Tuning a nanobody against an Amycolatopsis CdiI domain

A tyrosine sits on a loop of this target, a CdiI immunity protein domain-containing protein from Amycolatopsis, offering an aromatic ring, a hydroxyl and an open stretch of backbone. Around it lie acidic helices and a second loop. The binder is a 113-residue nanobody. All structures and binding effects here are computed rather than measured, so they may be mistaken.

Target sequence: MNEQLERWKLLRRLAADYLWRWDIYGVGEDRQFAPTEYDDWAEDLTKVLMREPTRETVRAVLARRIAEDGISGESLGSFDIDGLLAEIGSSKER

Starting nanobody: DVQLQASGGGSVQAGGSLRLSCVASQNISSLGSIGWYRQVPGSQRERVALIVRELIIYAGSVEGRFTISRDNAKNSIYLQMNNLKPEDSAVYYCRAYNGRSYWGQGTQVTVSS

Predicted starting complex, target first:
Amino acid sequence: MNEQLERWKLLRRLAADYLWRWDIYGVGEDRQFAPTEYDDWAEDLTKVLMREPTRETVRAVLARRIAEDGISGESLGSFDIDGLLAEIGSSKER
Amino acid sequence: DVQLQASGGGSVQAGGSLRLSCVASQNISSLGSIGWYRQVPGSQRERVALIVRELIIYAGSVEGRFTISRDNAKNSIYLQMNNLKPEDSAVYYCRAYNGRSYWGQGTQVTVSS
Repeated sequence: MNEQLERWKLLRRLAADYLWRWDIYGVGEDRQFAPTEYDDWAEDLTKVLMREPTRETVRAVLARRIAEDGISGESLGSFDIDGLLAEIGSSKER
Repeated sequence: DVQLQASGGGSVQAGGSLRLSCVASQNISSLGSIGWYRQVPGSQRERVALIVRELIIYAGSVEGRFTISRDNAKNSIYLQMNNLKPEDSAVYYCRAYNGRSYWGQGTQVTVSS
């Protein structure tokens, strides 16, 4: 099986999980009616996660998405960047 | 903080129409989502209509009869309610989301048979 494809799938799932925990749009319990609402975010975030991510590169992609939407940037601080990076480090070691 | 002020509630007969308004204290174009919810005593607040980016989600019971809209220049959100039914009687709340939920004060809608 293609190791890069499997890693991409893992990181994409982690990205989506963290984006939904954060829930910058406040979809909340209506997720079932908007299940793809963070897919574009997850694609952009996964690209960063595939390339030796740092706190700074993750923050930068999130800040860019926030700016593109015109949303206030105050919510950026509540995204759990350190938890995501720790989970990625754990997954590389199996 | 976002402060919201709702108005437009009242009493109407079944089949009638009402338009609810909600004015926000800051630019609504920078919010994560905006919407209308309603609550009858003894029940949980339910989503009536929610705008998330380009997506609008309606409760099934109001689809085709209610229309949510916004006017960014006036920092206002609206709920046009047509063909009202007694089951639509509730306190209606506007909600803005920006990292957490901010709620307006309720406005009572009463629809009599």

That tyrosine is the target's Tyr25, and all three nanobody CDR loops reach it in the starting model. Numbering runs sequentially along each chain and follows no antibody scheme. Mutations are always in the nanobody, and each variant is compared with the reference, the best design so far.

Variant 1. Q: Is V52Y with Y97G enhancing, neutral or detrimental for predicted affinity? A: Strongly detrimental. In the reference, CDR2's Val52 nestles against the target's Tyr25, Val27 and Glu37. CDR3's Tyr97 lies along target residues Ile24 to Gly26 and hydrogen-bonds to the backbone of Asp23. The variant has no reliable binding pose. A ring at 52 may crowd the site while glycine at 97 removes a broad contact, but the two effects cannot be separated.

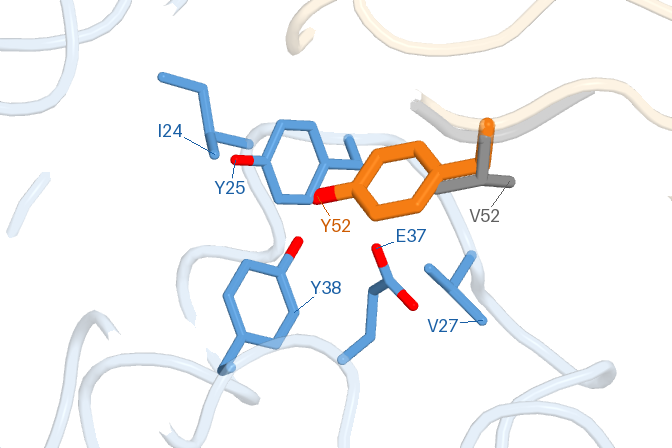
V52Y laid onto the reference pose near Tyr25, Val27 and Glu37, with the old side chain gray, the new one orange and target residues blue. Here and below, any dashes link polar atoms that lie close in one sampled model; the text goes by what most predictions agree on, which may be fewer bonds.

Variant 2. Q: Which label fits R53Y with L55K, both in CDR2: beneficial, detrimental or neutral? A: Detrimental, by a wide predicted margin. Arg53 forms salt bridges with the target's Glu37 and Asp40, hydrogen-bonds to Tyr25 and the Glu37 backbone, and rests against Tyr25. Leu55 covers the target's Ala34. With a charge removed from an acidic patch and another added at a nonpolar contact, the model cannot place the nanobody confidently. Either mutation could be responsible.

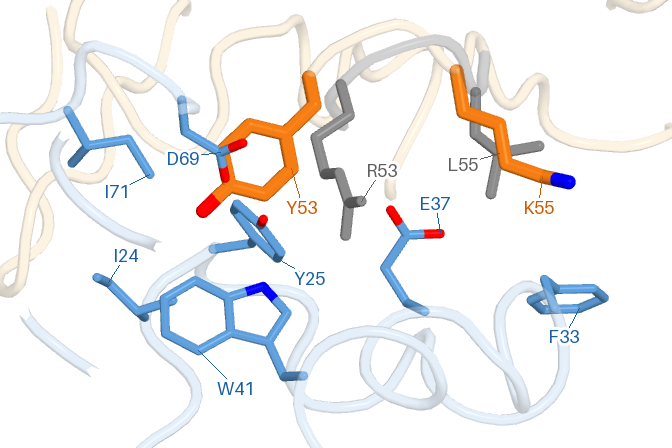
R53Y and L55K overlaid on the reference pose, with target residues including Tyr25, Phe33 and Glu37.

Variant 3. Q: Does S33E, in CDR1, raise predicted binding? A: It doesn't; it lowers it sharply. Ser33 hydrogen-bonds to the backbone of the target's Tyr25, and with glutamate there no dependable complex emerges. A short hydroxyl seems suited to this close approach. Glutamate is longer, normally cannot donate a side-chain hydrogen bond, and brings negative charge to an already acidic surface.

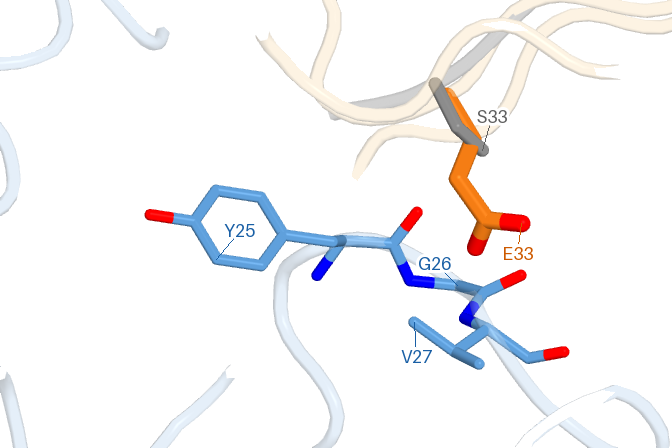
S33E superimposed on the reference pose beside the target's Tyr25, Gly26 and Val27.

Variant 4. Q: What's the call on S30T with Y97N: keep, cut or indifferent? A: Cut; predicted binding worsens greatly. CDR1's Ser30 leans on the target's Ile71 and makes a backbone-to-backbone hydrogen bond with Ser72. Threonine could in principle preserve both, whereas asparagine at 97 cannot cover the Tyr25 loop as a ring does. That makes Y97N the likelier culprit, though the pair is untested separately and its pose is uncertain.

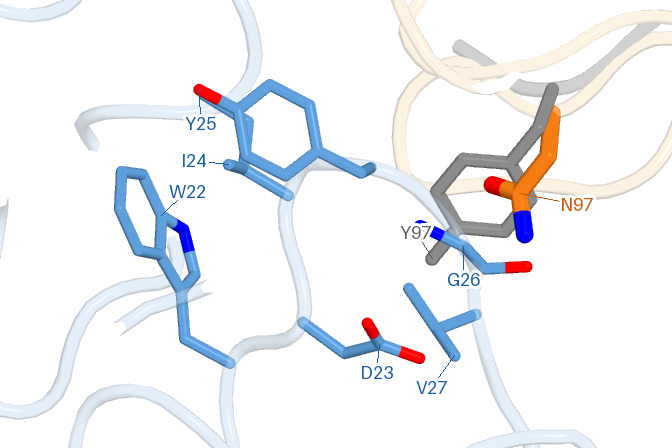
Y97N laid onto the reference pose along the target's Trp22 to Val27.

Variant 5. Q: Is the variant carrying S30A and S33T expected to bind more or less avidly than the reference? A: Far less avidly. Both mutations look mild, yet the binding arrangement becomes unreliable. Alanine retains the backbone that position 30 uses to pair with the target's Ser72, and threonine retains a hydroxyl at 33. Threonine's extra methyl may fit poorly against the Tyr25 backbone, but the contacts do not settle the cause.

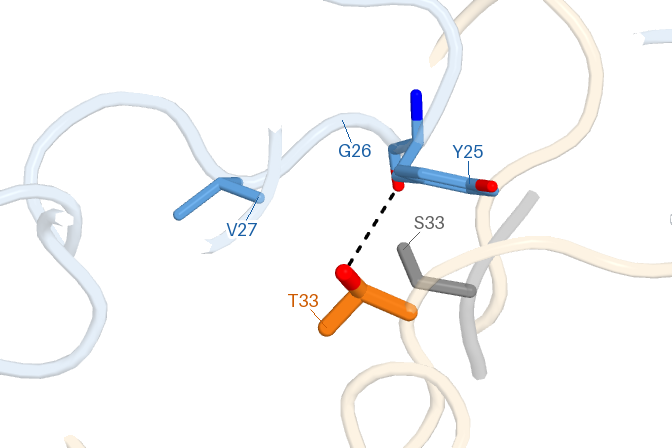
S33T beside the target's Tyr25, Gly26 and Val27.

Variant 6. Q: How does L50F with Y97F classify for predicted affinity: enhancing, neutral or detrimental? A: Heavily detrimental. CDR2's Leu50 only grazes the target's Asp30. Phenylalanine at 97 keeps the ring but lacks the hydroxyl, a possible donor to the target's Asp23 backbone. The variant finds no convincing pose. The missing hydroxyl or the added bulk at 50 could be the reason, so this does not show that the hydroxyl is essential.

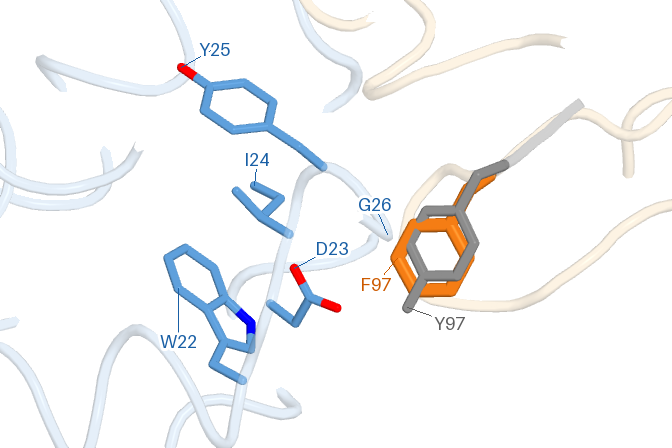
Y97F alongside the target's Trp22 to Gly26.

Variant 7. Q: Is L55Y best labelled beneficial, detrimental or neutral? A: Severely detrimental in the prediction. Leu55 makes a modest nonpolar contact with Ala34, at the edge of a target helix, and tyrosine alone is enough to leave the docking uncertain. A compact aliphatic side chain probably fits this spot better than a long, rigid ring with a polar tip.

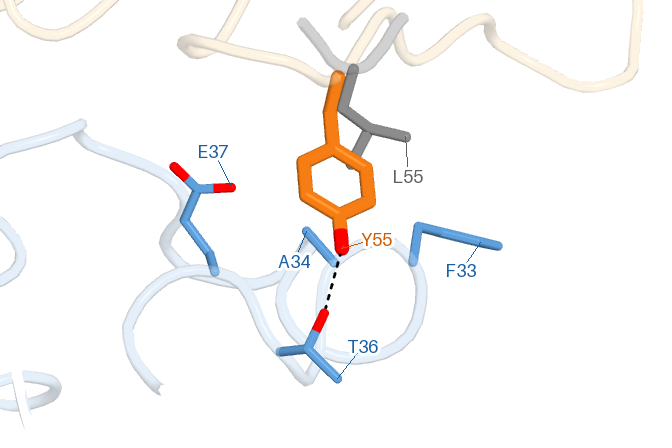
L55Y near the target's Phe33, Ala34, Thr36 and Glu37.

Variant 8. Q: Does S30D raise computed binding? A: It doesn't; binding falls steeply. In place of Ser30's contacts with the target's Ile71 and Ser72, the model offers no trustworthy interface. Aspartate would put a carboxylate against the hydrophobic Ile71, on a stretch that also carries Asp69 and Glu74. Both the cost of shedding water and charge repulsion are plausible explanations.

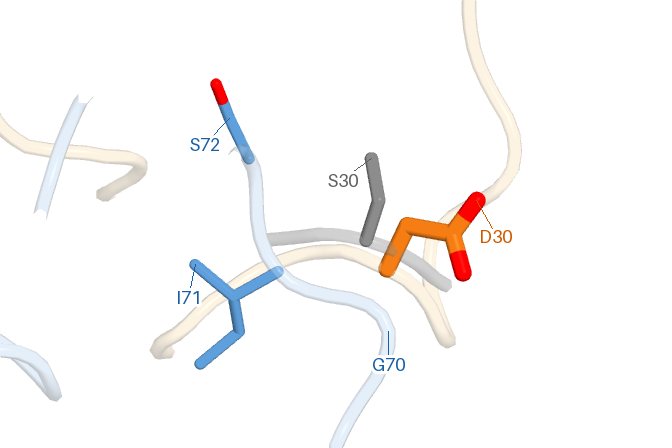
S30D next to the target's Gly70, Ile71 and Ser72.

Variant 9. Q: Keep, cut or indifferent on R53Y alone? A: Cut; expected binding is much worse. Tyrosine might still lie against the target's Tyr25, but it cannot replace Arg53's salt bridges to Glu37 and Asp40, and no clear pose survives. Arg53 does sit near the target's like-charged Arg65, but relieving that repulsion apparently cannot repay the loss. This mutation could account for variant 2 without any help from L55K.

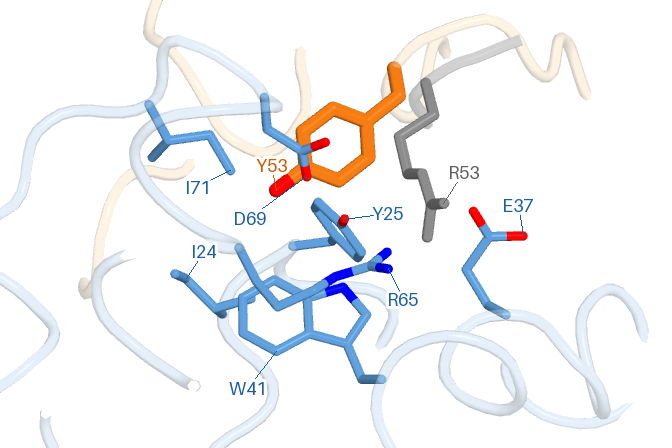
R53Y overlaid on the reference pose among target residues including Tyr25, Glu37, Trp41 and Arg65.

Variant 10. Q: Would R95Q, in CDR3, bind more or less avidly than the reference? A: Less avidly, by a clear predicted margin. Arg95 hydrogen-bonds to the backbone of the target's Gly26, while Gln95 makes no consistent contact with the target. Glutamine can donate hydrogen bonds too, but it is probably too short to reach, and it gives up a positive charge facing an acidic protein.

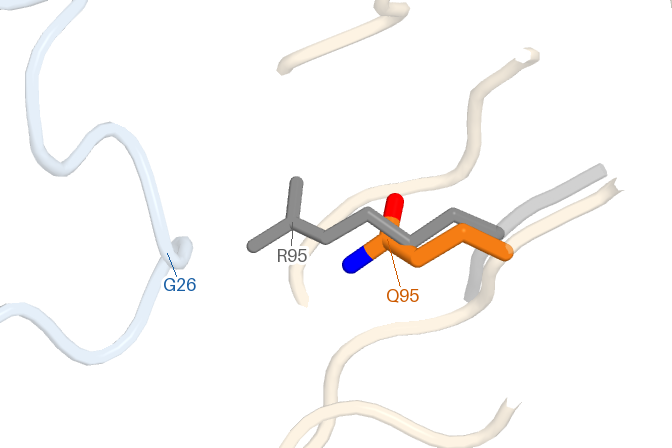
R95Q opposite the target's Gly26.

Variant 11. Q: Is the computed effect of R53N enhancing, neutral or detrimental? A: Strongly detrimental. Asparagine is polar, but it has neither the charge nor the length that lets Arg53 link the target's Tyr25, Glu37 and Asp40. The complex becomes poorly defined. With tyrosine faring badly here too, hydrogen-bonding ability alone appears insufficient at this position.

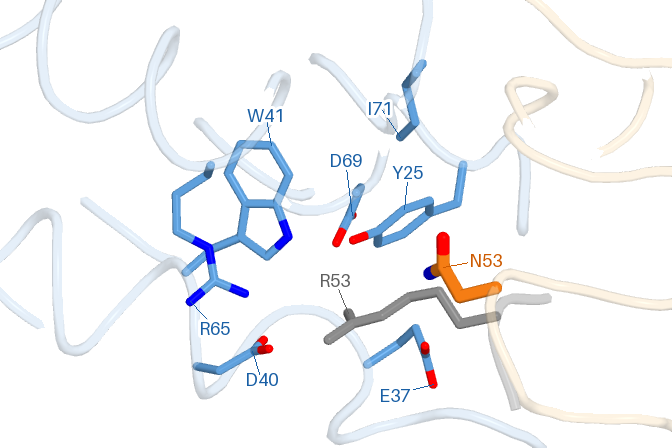
R53N superimposed on the reference pose, with target residues including Tyr25, Glu37, Asp40 and Arg65.

Variant 12. Q: Which label suits L55Y with I57L: beneficial, detrimental or neutral? A: Detrimental, with a large predicted loss. CDR2's Ile57 rests on the target's Phe33, next to the contact between Leu55 and Ala34. The double mutant has no secure placement. Because L55Y does similar damage alone, we learn only that leucine at 57 does not rescue it.

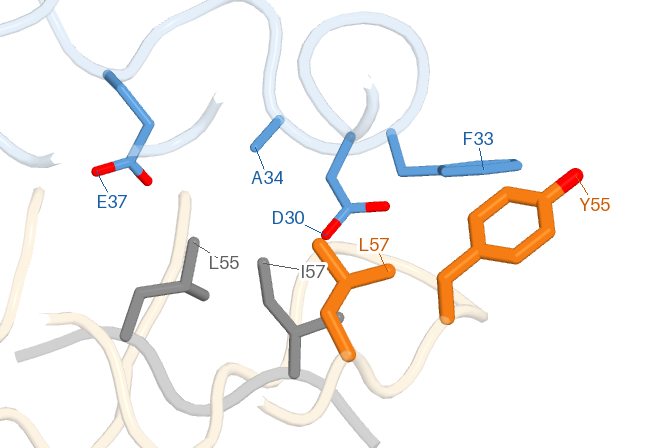
I57L and L55Y facing the target's Asp30, Phe33, Ala34 and Glu37.

Variant 13. Q: Does S30V with R53Y raise predicted binding? A: It doesn't; it lowers it greatly. Valine is a chemically reasonable neighbour for the target's Ile71, but tyrosine at 53 again forfeits the salt bridges to Glu37 and Asp40, and the pose is again unresolved. R53Y is enough to explain the result, which leaves valine's own effect unknown.

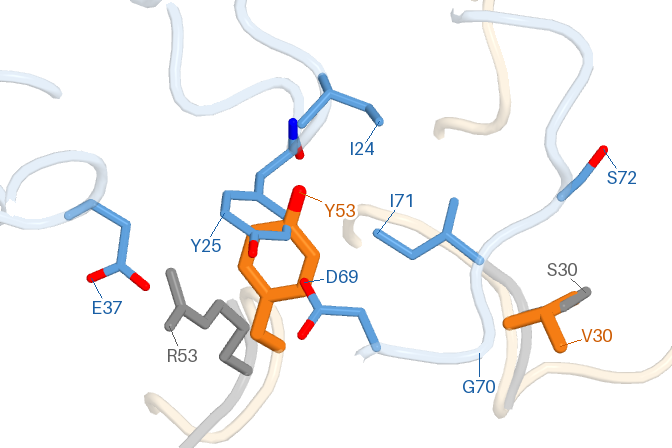
R53Y and S30V laid onto the reference pose near target residues including Tyr25, Glu37, Ile71 and Ser72.

Variant 14. Q: What's the call on N98S, in CDR3: keep, cut or indifferent? A: Keep; predicted binding improves. Asn98 brushes the target's Ile71, Ser72 and Ser75, while the smaller serine only skims Ser72. Neighbouring Tyr97 also loses its packing against the target's Ile24 in this comparison, although that contact shows up again in later models. The contacts do not explain the gain; perhaps a smaller residue lets CDR3 settle more easily. N98S is carried forward in the new reference.

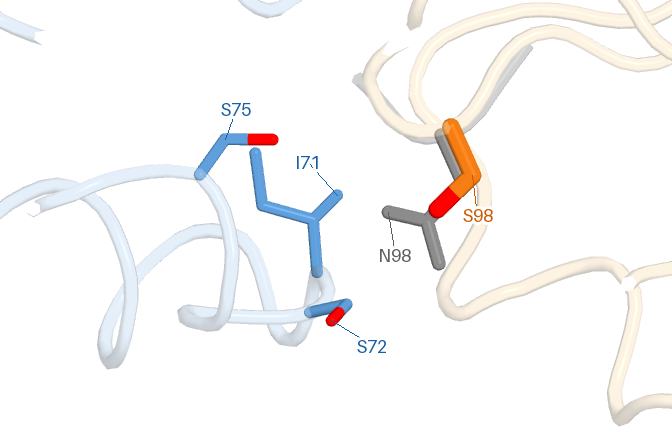
N98S near the target's Ile71, Ser72 and Ser75.

Variant 15. Q: Is V52K predicted to bind more or less avidly than the new reference? A: Much less avidly. Lysine might seem a good partner for the target's Glu37, but Val52 also fits against Tyr25 and Val27, and the replacement yields no credible pose. Together with the tyrosine tried in variant 1, this suggests a snug space that suits a small nonpolar side chain.

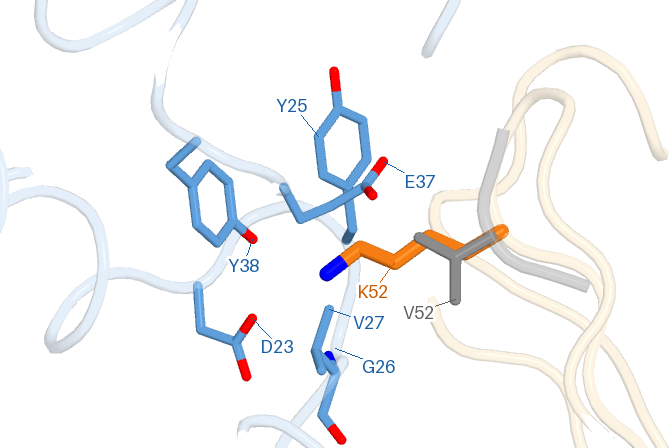
V52K overlaid on the reference pose among target residues including Tyr25, Val27, Glu37 and Tyr38.

Variant 16. Q: Is S30L with L31F, both in CDR1, enhancing, neutral or detrimental for predicted affinity? A: Enhancing. Leu30 keeps serine's contact with the target's Ile71 and the backbone hydrogen bond to Ser72. Phe31, like the leucine before it, only lightly touches Ile71. The partners are unchanged, so the gain may come from more hydrophobic surface around Ile71 or a better-supported CDR1. Neither mutation can be credited alone, and both join N98S in the reference.

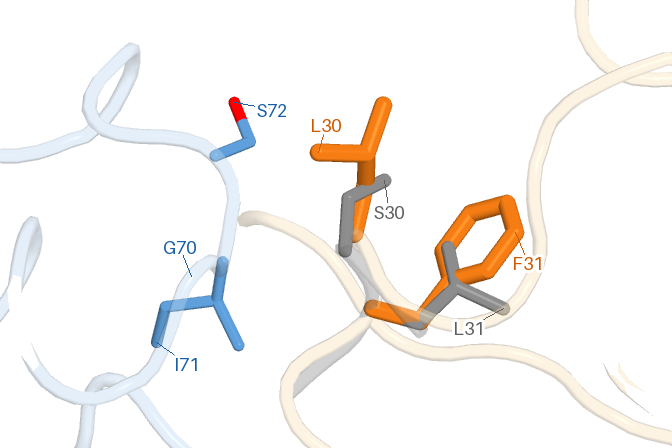
S30L and L31F beside the target's Gly70, Ile71 and Ser72.

Variant 17. Q: Does F31E earn the label beneficial, detrimental or neutral? A: Sharply detrimental, as modelled. Phe31 makes only glancing contact with the target's Ile71, yet with glutamate the model loses confidence in the complex. Leucine and phenylalanine both support a pose, so a hydrophobic residue here may help shape CDR1. A carboxylate may also be unwelcome near the target's Asp69.

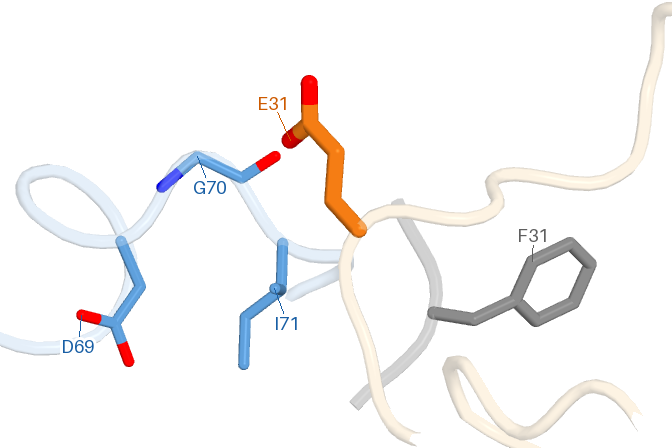
F31E superimposed on the reference pose near the target's Asp69, Gly70 and Ile71.

Variant 18. Q: Does S29H with Y97N raise expected binding? A: It doesn't; binding drops a long way. CDR1's Ser29 sits at the fringe of the target's Gly70 and Ile71, while Tyr97 covers Ile24, Tyr25 and Gly26. No firm binding geometry remains. Y97N has now fared badly with two different partners, which points toward the lost ring, though histidine at 29 could contribute.

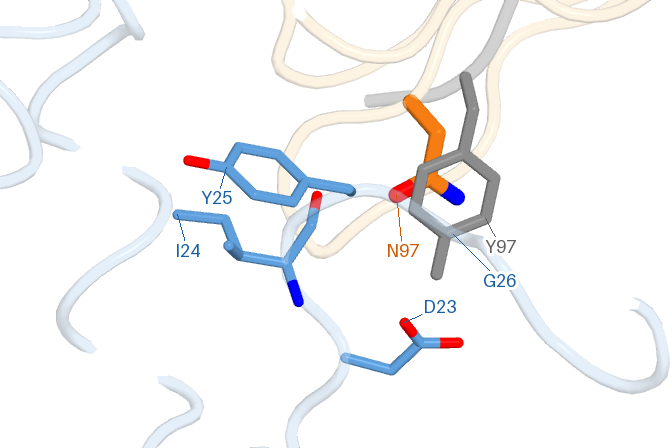
Y97N alongside the target's Asp23 to Gly26.

Variant 19. Q: Keep, cut or indifferent on R53K with Y97Q? A: Cut; predicted binding is far worse. Lysine preserves the charge at 53 but lacks the flat guanidinium group with which arginine can engage the target's Tyr25, Glu37 and Asp40 together. Glutamine at 97 gives up the ring that lies on the Tyr25 loop. The pose is doubtful, and with both changed at once we cannot tell whether lysine alone would serve.

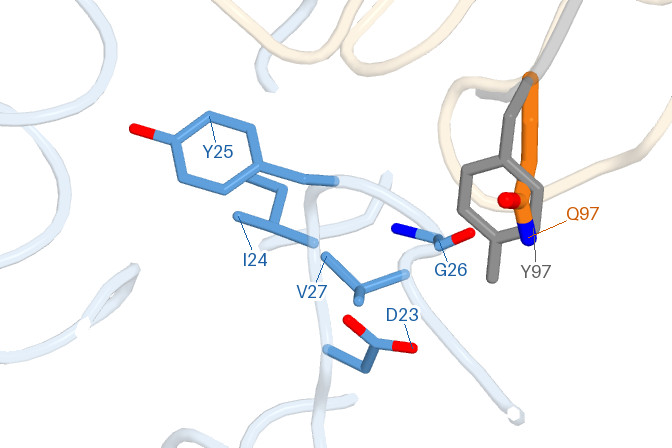
Y97Q laid onto the reference pose along the target's Asp23 to Val27.

The best design overall is variant 16, which carries S30L, L31F and N98S. It has a confidently modelled interface and is predicted to bind far better than the starting nanobody.

Final nanobody: DVQLQASGGGSVQAGGSLRLSCVASQNISLFGSIGWYRQVPGSQRERVALIVRELIIYAGSVEGRFTISRDNAKNSIYLQMNNLKPEDSAVYYCRAYSGRSYWGQGTQVTVSS

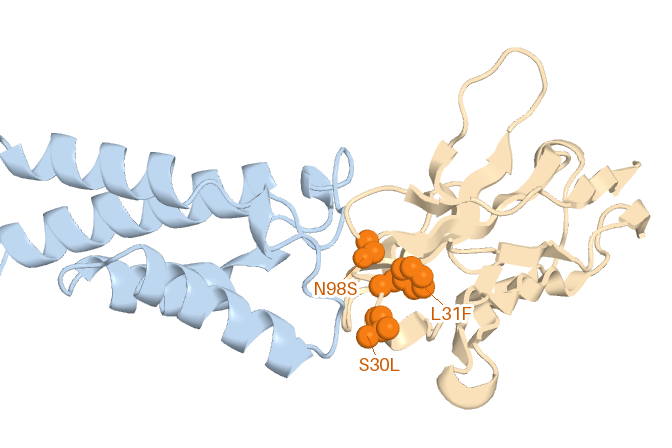
The final complex, with the target pale blue, the nanobody pale orange and the side chains that differ from the start as orange spheres.

So what does this target want? The predictions favor preserving the nanobody's grip around the target's Tyr25 loop: a small hydroxyl at 33 and a long arginine at 95 to hydrogen-bond to its backbone, a compact valine at 52, and tyrosine lying along it at 97. Position 97 is only ever changed alongside another, so that preference is less certain. Arginine at 53 ties this loop to the target's acidic Glu37 and Asp40.

Around that core, the models favor aliphatic residues at 55 and 57 over the target's Ala34 and Phe33. They also retain a salt bridge from framework Arg47 to the target's Asp30, which no variant tests. The predicted gains lie at the rim near the target's Ile71 and Ser72, with leucine and phenylalanine together at 30 and 31, and a small serine at 98.

The predictions argue against acidic side chains at 30, 31 or 33, long or bulky ones at 52, tyrosine at 55, and giving up the arginine at 53 or 95.